# Exploring a minibinder for an anti-anti-sigma factor

The target is an anti-anti-sigma factor from Actinomycetes.

Target sequence: MPDRLEPIPSPCVCSESWHDTTVVVSCAGAIDMVTAPTLQQVIAAALKKQPTAVIVDLTDTELLASYGMSVLVETHQQLIPEVPLVVVADGPITRRPLELVGLADVLTIRPNLGAAFDELQTTTD

Starting binder: SEMLYHIVFSERNEKTGELEFVDKEMTEKEMEEFKKSLRERLKKNPGDEDLKRLVEQVDIEYERMKAIYELSRNN

All structures and binding outcomes here are computed predictions, not measurements.

## 1. Binder Asp48, Leu54 and Asn75

The starting binder's Leu54 rests on target Pro11, its Asn75 hydrogen-bonds to target His19, and its Asp48 has no steady partner. Do glutamate in place of Asp48, tyrosine in place of Leu54 and valine in place of Asn75 hurt or help?

They hurt predicted binding badly. No reliable complex emerges, and the blame cannot be assigned to any one change.

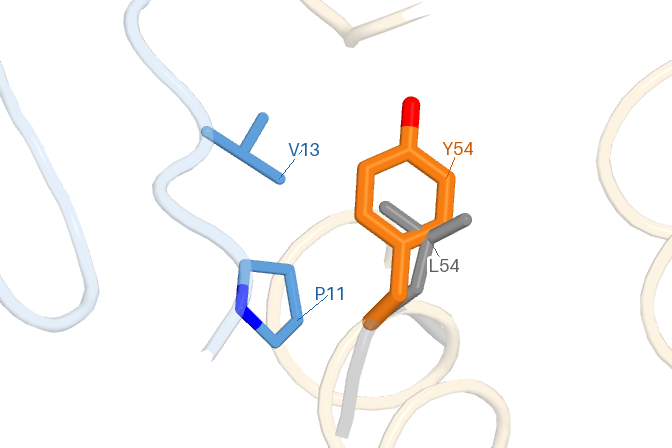
Tyrosine (orange) in place of Leu54 (gray), overlaid on the earlier pose beside target Pro11 and Val13 (blue). Only one of the repeated predictions is pictured each time, with dashes for its possible hydrogen bonds; the description keeps to bonds found in a majority of the models.

## 2. Binder Leu54

Does binding rise with lysine in place of Leu54, the residue in the binder's second helix that rests on target Pro11?

No, predicted binding falls. The binder docks differently and the lysine finds no lasting partner, perhaps because a charged side chain suits proline's nonpolar ring poorly.

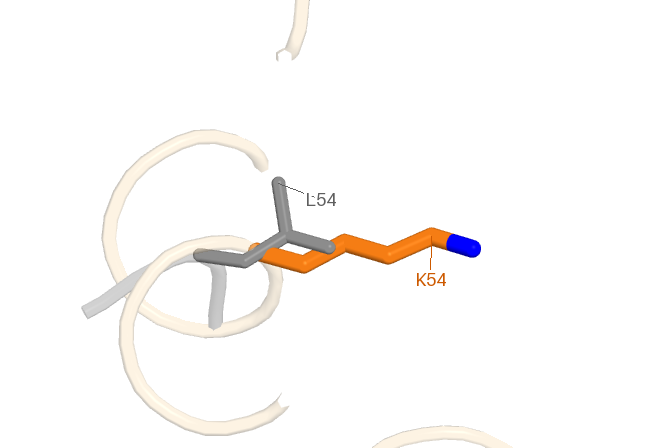
Lysine in place of Leu54, with the old binder overlaid on the new pose and no target residue near enough to draw.

## 3. Binder Ile68

Farther along that helix, Ile68 nestles against target Ser17, Val24 and Leu113. Does lysine in place of Ile68 favor binding or disfavor it?

It strongly disfavors predicted binding, leaving no convincing placement. This largely greasy patch probably cannot accommodate a charge.

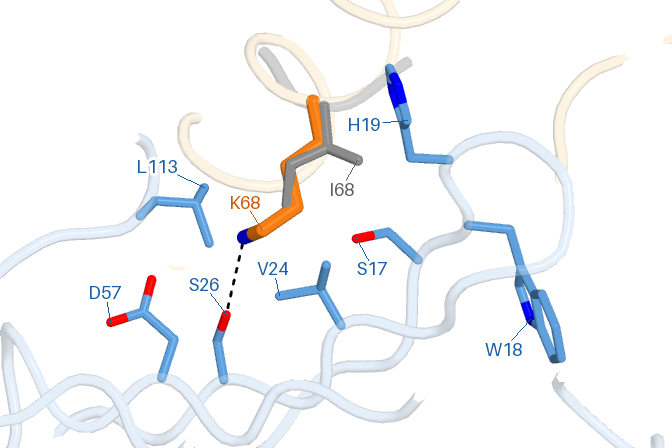
Lysine in place of Ile68, among target residues including Ser17, Val24 and Leu113.

## 4. Binder Ile60

On the same helix, Ile60 lies against target Ala28 and Asp60. True or false: histidine in place of Ile60 would cost some binding?

True, modelled binding is lost. Histidine touches target Asp60 but not Ala28, and binder Ile7 loses target Val13. Giving up nonpolar packing with nothing in return is the likely cause.

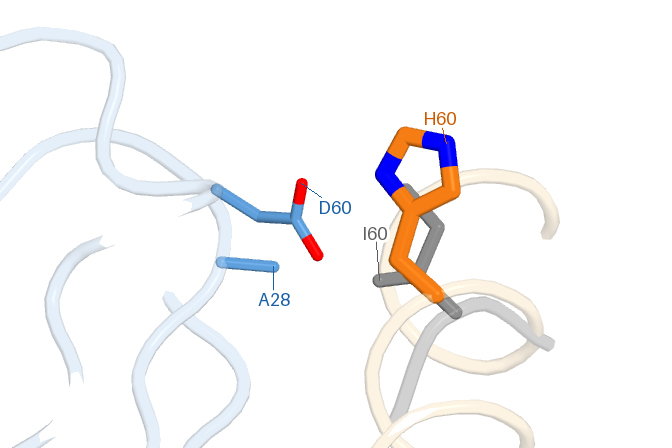
Histidine in place of Ile60, beside target Ala28 and Asp60.

## 5. Binder Phe21

Phe21, on the binder's second strand, covers Pro37, Thr38 and Gln41 of a target helix. Does arginine in place of Phe21 hurt or help?

It helps predicted binding, and this mutant replaces the start as the best design so far. Arginine lies along target Pro37 and Gln41, hydrogen-bonding to the latter. Binder Ser10 and Arg64 gain hydrogen bonds to target Thr38 and Ser26 respectively, and binder Ile68 reaches target Trp18. These adjustments may matter as much as the arginine itself.

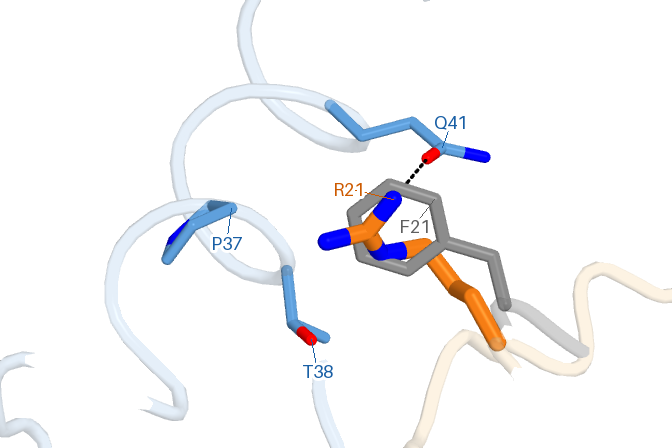
Arginine in place of Phe21, beside target Pro37, Thr38 and Gln41.

## 6. Binder Phe9, Arg21 and Met65

Binder Phe9 touches target Val13, Arg21 meets target Pro37 and Gln41, and Met65 covers target Ser15 and Ser17. Does binding rise with tyrosine in place of Phe9, phenylalanine in place of Arg21 and glutamine in place of Met65?

No, it is predicted to fall. Tyrosine keeps target Val13 and phenylalanine regains target Thr38, but glutamine misses target Ser17, and the contacts that arrived with Arg21 disappear. Those losses may contribute, though no change is isolated.

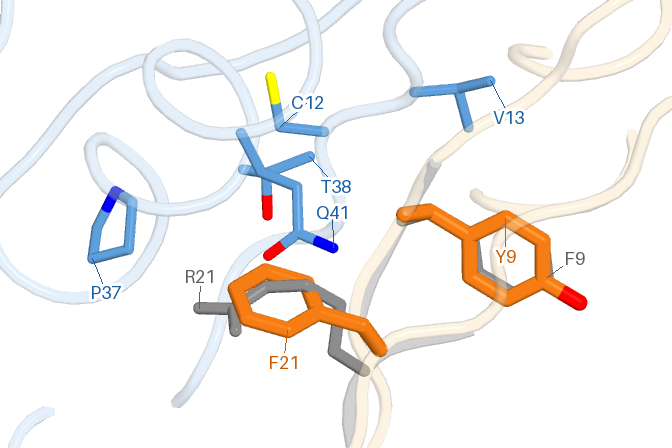
Phenylalanine in place of Arg21 and tyrosine in place of Phe9, near target Val13, Pro37, Thr38 and Gln41.

## 7. Binder Ile7, Val8 and Leu71

In the binder's first strand, Ile7 touches target Val13, while Val8 pairs backbones with target Cys14 and contacts target Thr38 and Val42. Helical Leu71 grazes target His19 and Phe117. Do phenylalanine in place of Ile7, asparagine in place of Val8 and tyrosine in place of Leu71 favor binding or disfavor it?

They heavily disfavor it in the prediction, which yields no dependable complex. Asparagine is polar and a poorer strand former than valine, but either new ring could also be responsible.

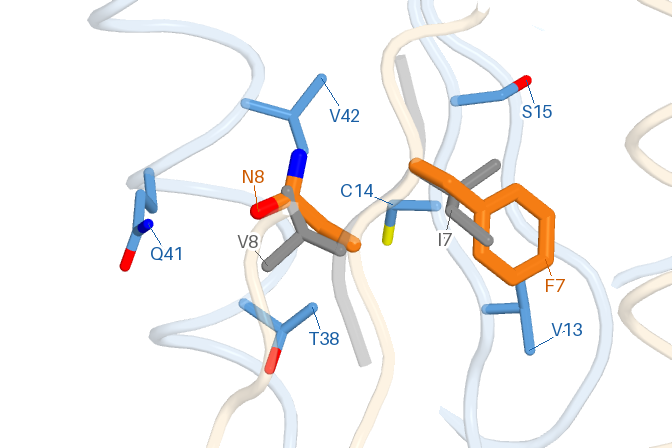
Asparagine in place of Val8 and phenylalanine in place of Ile7, overlaid on the earlier pose near target Val13, Cys14, Thr38 and Val42.

## 8. Binder Ile7, Phe9 and Asn75

Binder Ile7 and Phe9 both touch target Val13, while the terminal Asn75 now lacks a steady partner. Is it true that tyrosine in place of both Ile7 and Phe9, with serine in place of Asn75, would cost binding?

True, much of the predicted binding goes, and the binder's placement becomes uncertain. Extra bulk and hydroxyl groups may suit the target valine poorly, though the changes are not separated.

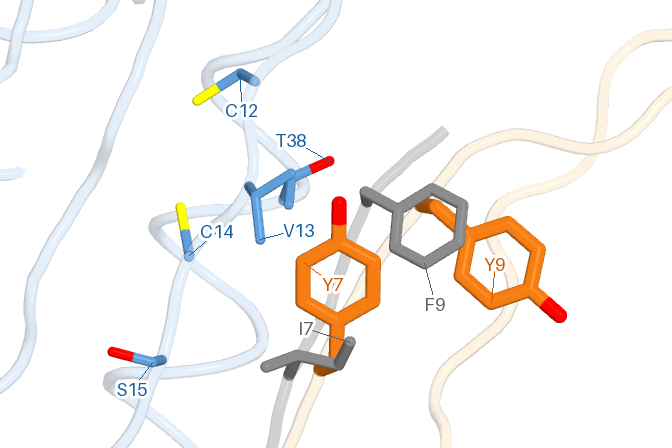
Tyrosine in place of both Ile7 and Phe9, overlaid on the earlier pose near target Cys12, Val13 and Cys14.

## 9. Binder Arg64

From the binder's second helix, Arg64 forms salt bridges with target Asp57 and Asp60 and hydrogen-bonds to target Ser26. Does isoleucine in place of Arg64 hurt or help?

It hurts computed binding severely, with no trustworthy complex. A short, nonpolar side chain cannot make those interactions, which suggests that they anchor the helix.

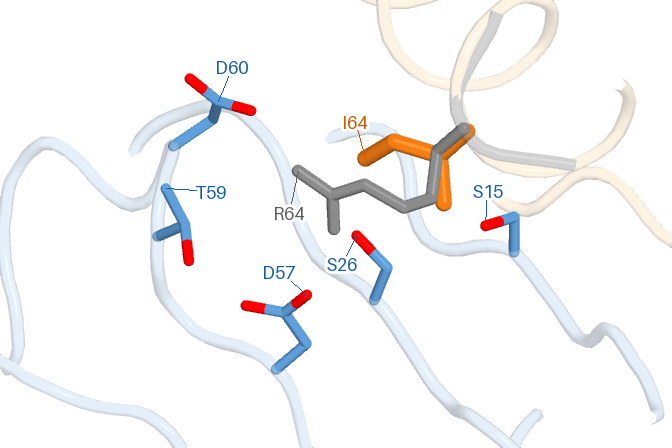
Isoleucine in place of Arg64, overlaid on the earlier pose near target Ser26, Asp57 and Asp60.

## 10. Binder Gln57

Gln57, also on that helix, touches target Pro11, Val13 and Ala28 and hydrogen-bonds to the proline's backbone. Does binding rise with leucine in place of Gln57?

Yes, predicted binding rises, and Leu57 joins Arg21 in the best design so far. Leucine keeps the packing and adds target Gly29, while binder Tyr69 reaches target Ser17. A better match to this nonpolar patch apparently outweighs losing the hydrogen bonds from binder Gln57 and Ser10.

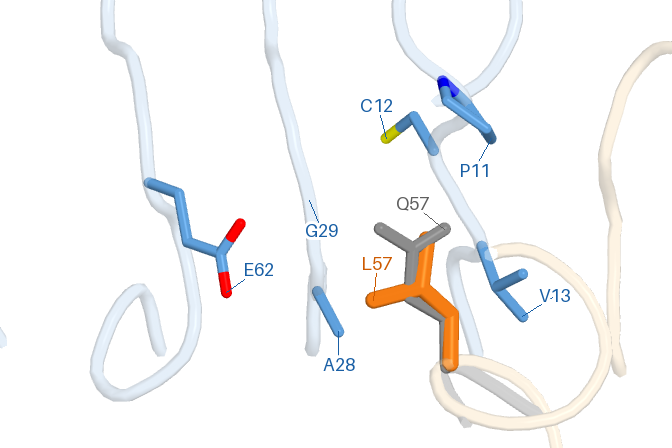
Leucine in place of Gln57, near target Pro11, Val13, Ala28 and Gly29.

## 11. Binder Phe9

Does tyrosine in place of Phe9, which leans on target Val13, favor or disfavor binding on its own?

It sharply disfavors predicted binding. The binder shifts, tyrosine holds no steady contact, and binder Arg21 and Tyr69 lose their packing against target Gln41 and Ser17. The added hydroxyl seems poorly tolerated, and may have burdened mutants 6 and 8 too.

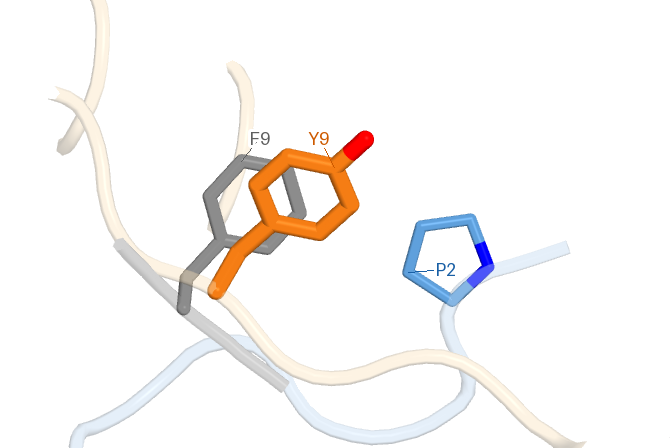
Tyrosine in place of Phe9, with the old binder overlaid on the new pose and target Pro2 drawn.

## 12. Binder Arg21

Binder Arg21 still touches target Pro37 and hydrogen-bonds to target Gln41. True or false: phenylalanine in place of Arg21 would now cost binding?

False, predicted binding is about the same, and Arg21 stays for now. The ring trades the hydrogen bond for contact with target Thr38. Arginine's earlier advantage seems to fade once binder Leu57 is present.

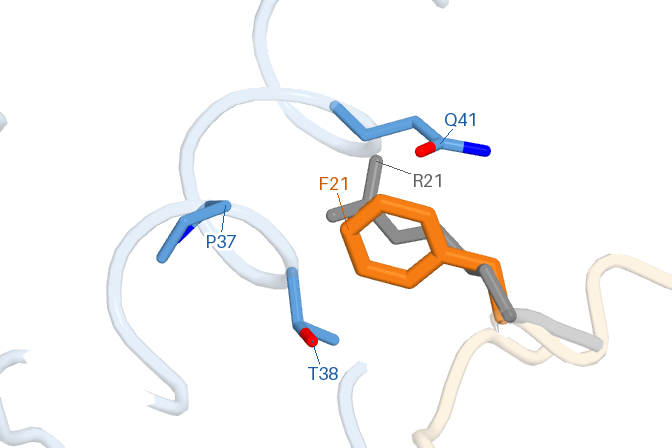
Phenylalanine in place of Arg21, beside target Pro37, Thr38 and Gln41.

## 13. Binder Phe9

Does glycine in place of Phe9, the ring against target Val13, hurt or help?

It hurts predicted binding greatly, and no credible docking remains. Glycine removes the nonpolar contact and probably loosens the strand that pairs with the target.

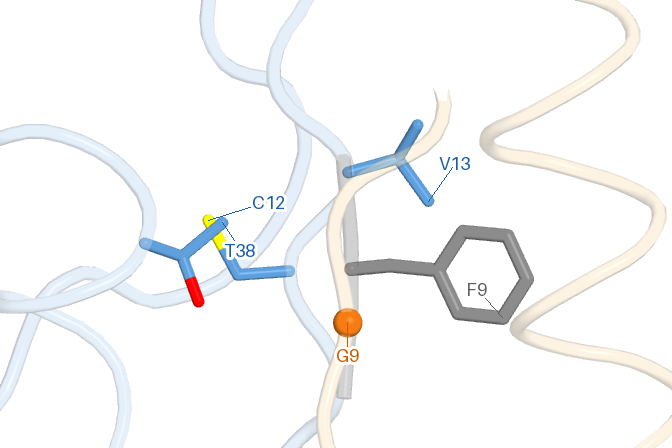
Glycine in place of Phe9, overlaid on the earlier pose near target Cys12, Val13 and Thr38.

## 14. Binder Arg64

Does binding rise with glutamate in place of Arg64, the salt-bridge partner of target Asp57 and Asp60?

No, modelled binding falls steeply. The binder sits differently, with glutamate touching target Ser66 and Tyr67 and hydrogen-bonding to target Ser70. The aspartates likely repel it. Together with mutant 9, this points to a need for positive charge here.

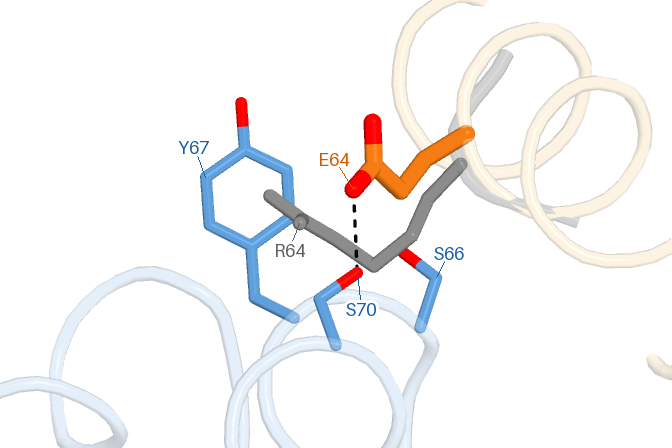
Glutamate in place of Arg64, with the old binder overlaid on the new pose near target Ser66, Tyr67 and Ser70.

## 15. Binder His6, Ile60 and Ser72

Binder His6 hydrogen-bonds to target Glu16 through backbone and side chain, Ile60 touches target Ala28 and Asp60, and Ser72 hydrogen-bonds to target His19. Do lysine in place of His6, arginine in place of Ile60 and glutamine in place of Ser72 favor binding or disfavor it?

Neither, the prediction suggests, so they are not kept. Lysine preserves the backbone pairing, arginine exchanges target Ala28 for a salt bridge to target Glu62, and glutamine bonds to target Trp18's backbone. Binder Arg64 gains target Thr59 but loses its bridge to target Asp60, while binder Asp23 and Glu25 lose target Gln41 and Lys49. Gains and losses may cancel.

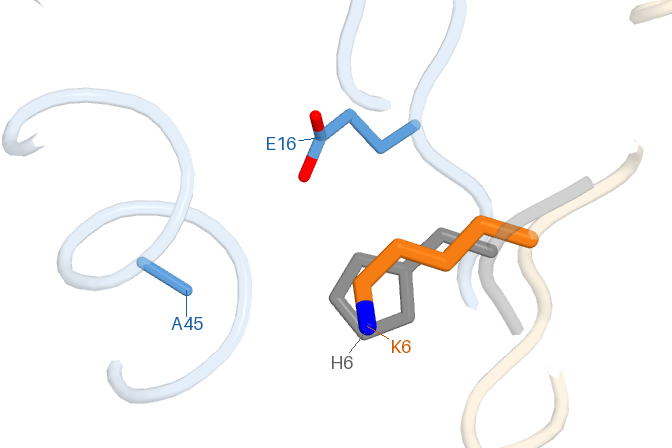
Lysine in place of His6, near target Glu16 and Ala45.

## 16. Binder Ser10, Arg21 and Glu28

Binder Ser10 brushes target Cys12 and Thr38, Arg21 meets target Pro37 and Gln41, and Glu28, in the binder's first helix, has no steady partner. Is it true that isoleucine in place of Ser10, phenylalanine in place of Arg21 and lysine in place of Glu28 would cost binding?

False, the mutant gains predicted binding, and all three changes are kept. Isoleucine skims target Cys12, Val34, Thr35 and Thr38, phenylalanine covers target Pro37, Thr38 and Gln41, and lysine makes no lasting contact. Phenylalanine alone was neutral, which hints that another change contributes, but such light contacts do not explain the gain.

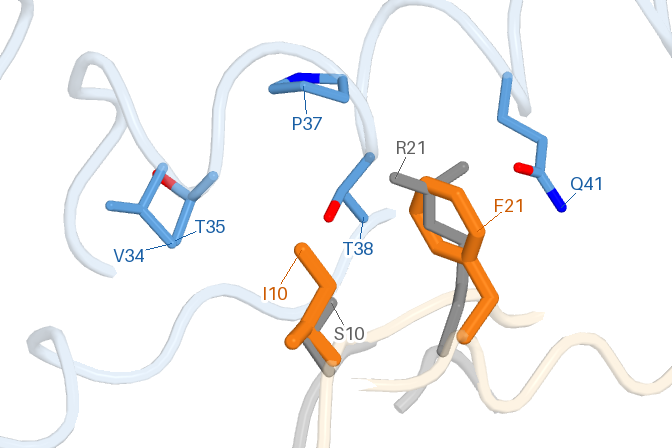
Phenylalanine in place of Arg21 and isoleucine in place of Ser10, near target Val34, Thr35, Pro37, Thr38 and Gln41.

## What this target wants from a binder

Mutant 16 is the best design overall, with a confidently modelled interface and far better predicted binding than the start. It carries Ile10, Lys28 and Leu57, with the original Phe21 restored.

Final binder: SEMLYHIVFIERNEKTGELEFVDKEMTKKEMEEFKKSLRERLKKNPGDEDLKRLVELVDIEYERMKAIYELSRNN

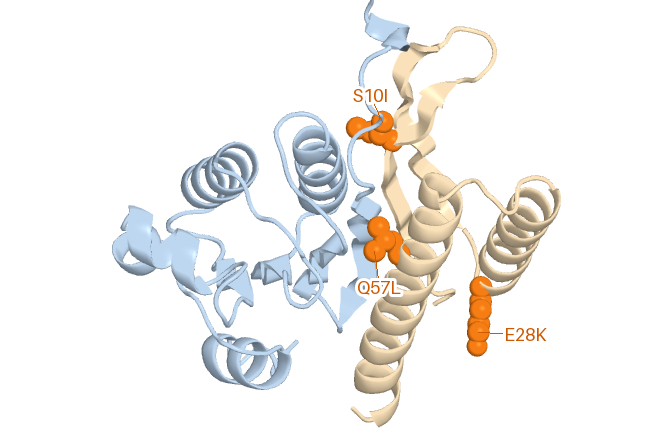
The final complex, with the target pale blue, the binder pale orange and side chains that differ from the start as orange spheres.

The predictions favor a binder strand paired with the target's, through the backbones of binder His6 and Val8 and target Glu16 and Cys14. Binder position 9 prefers phenylalanine against target Val13, while position 21 accepts phenylalanine or arginine over target Pro37 and Gln41.

Along the binder's second helix, they favor nonpolar side chains: leucine at 54 and 57 near target Pro11, and isoleucine at 68 against target Val24 and Leu113. Isoleucine suits binder position 60, although arginine is tolerated alongside other changes. Binder Arg64 supplies the positive charge for target Asp57 and Asp60. Binder Glu61 hydrogen-bonds to target Ser15, Ser26 and Ala28, but its importance is untested.

The changes to avoid in the binder, according to the predictions, are tyrosine or glycine at 9, lysine at 54 or 68, histidine at 60, and a nonpolar or acidic residue at 64.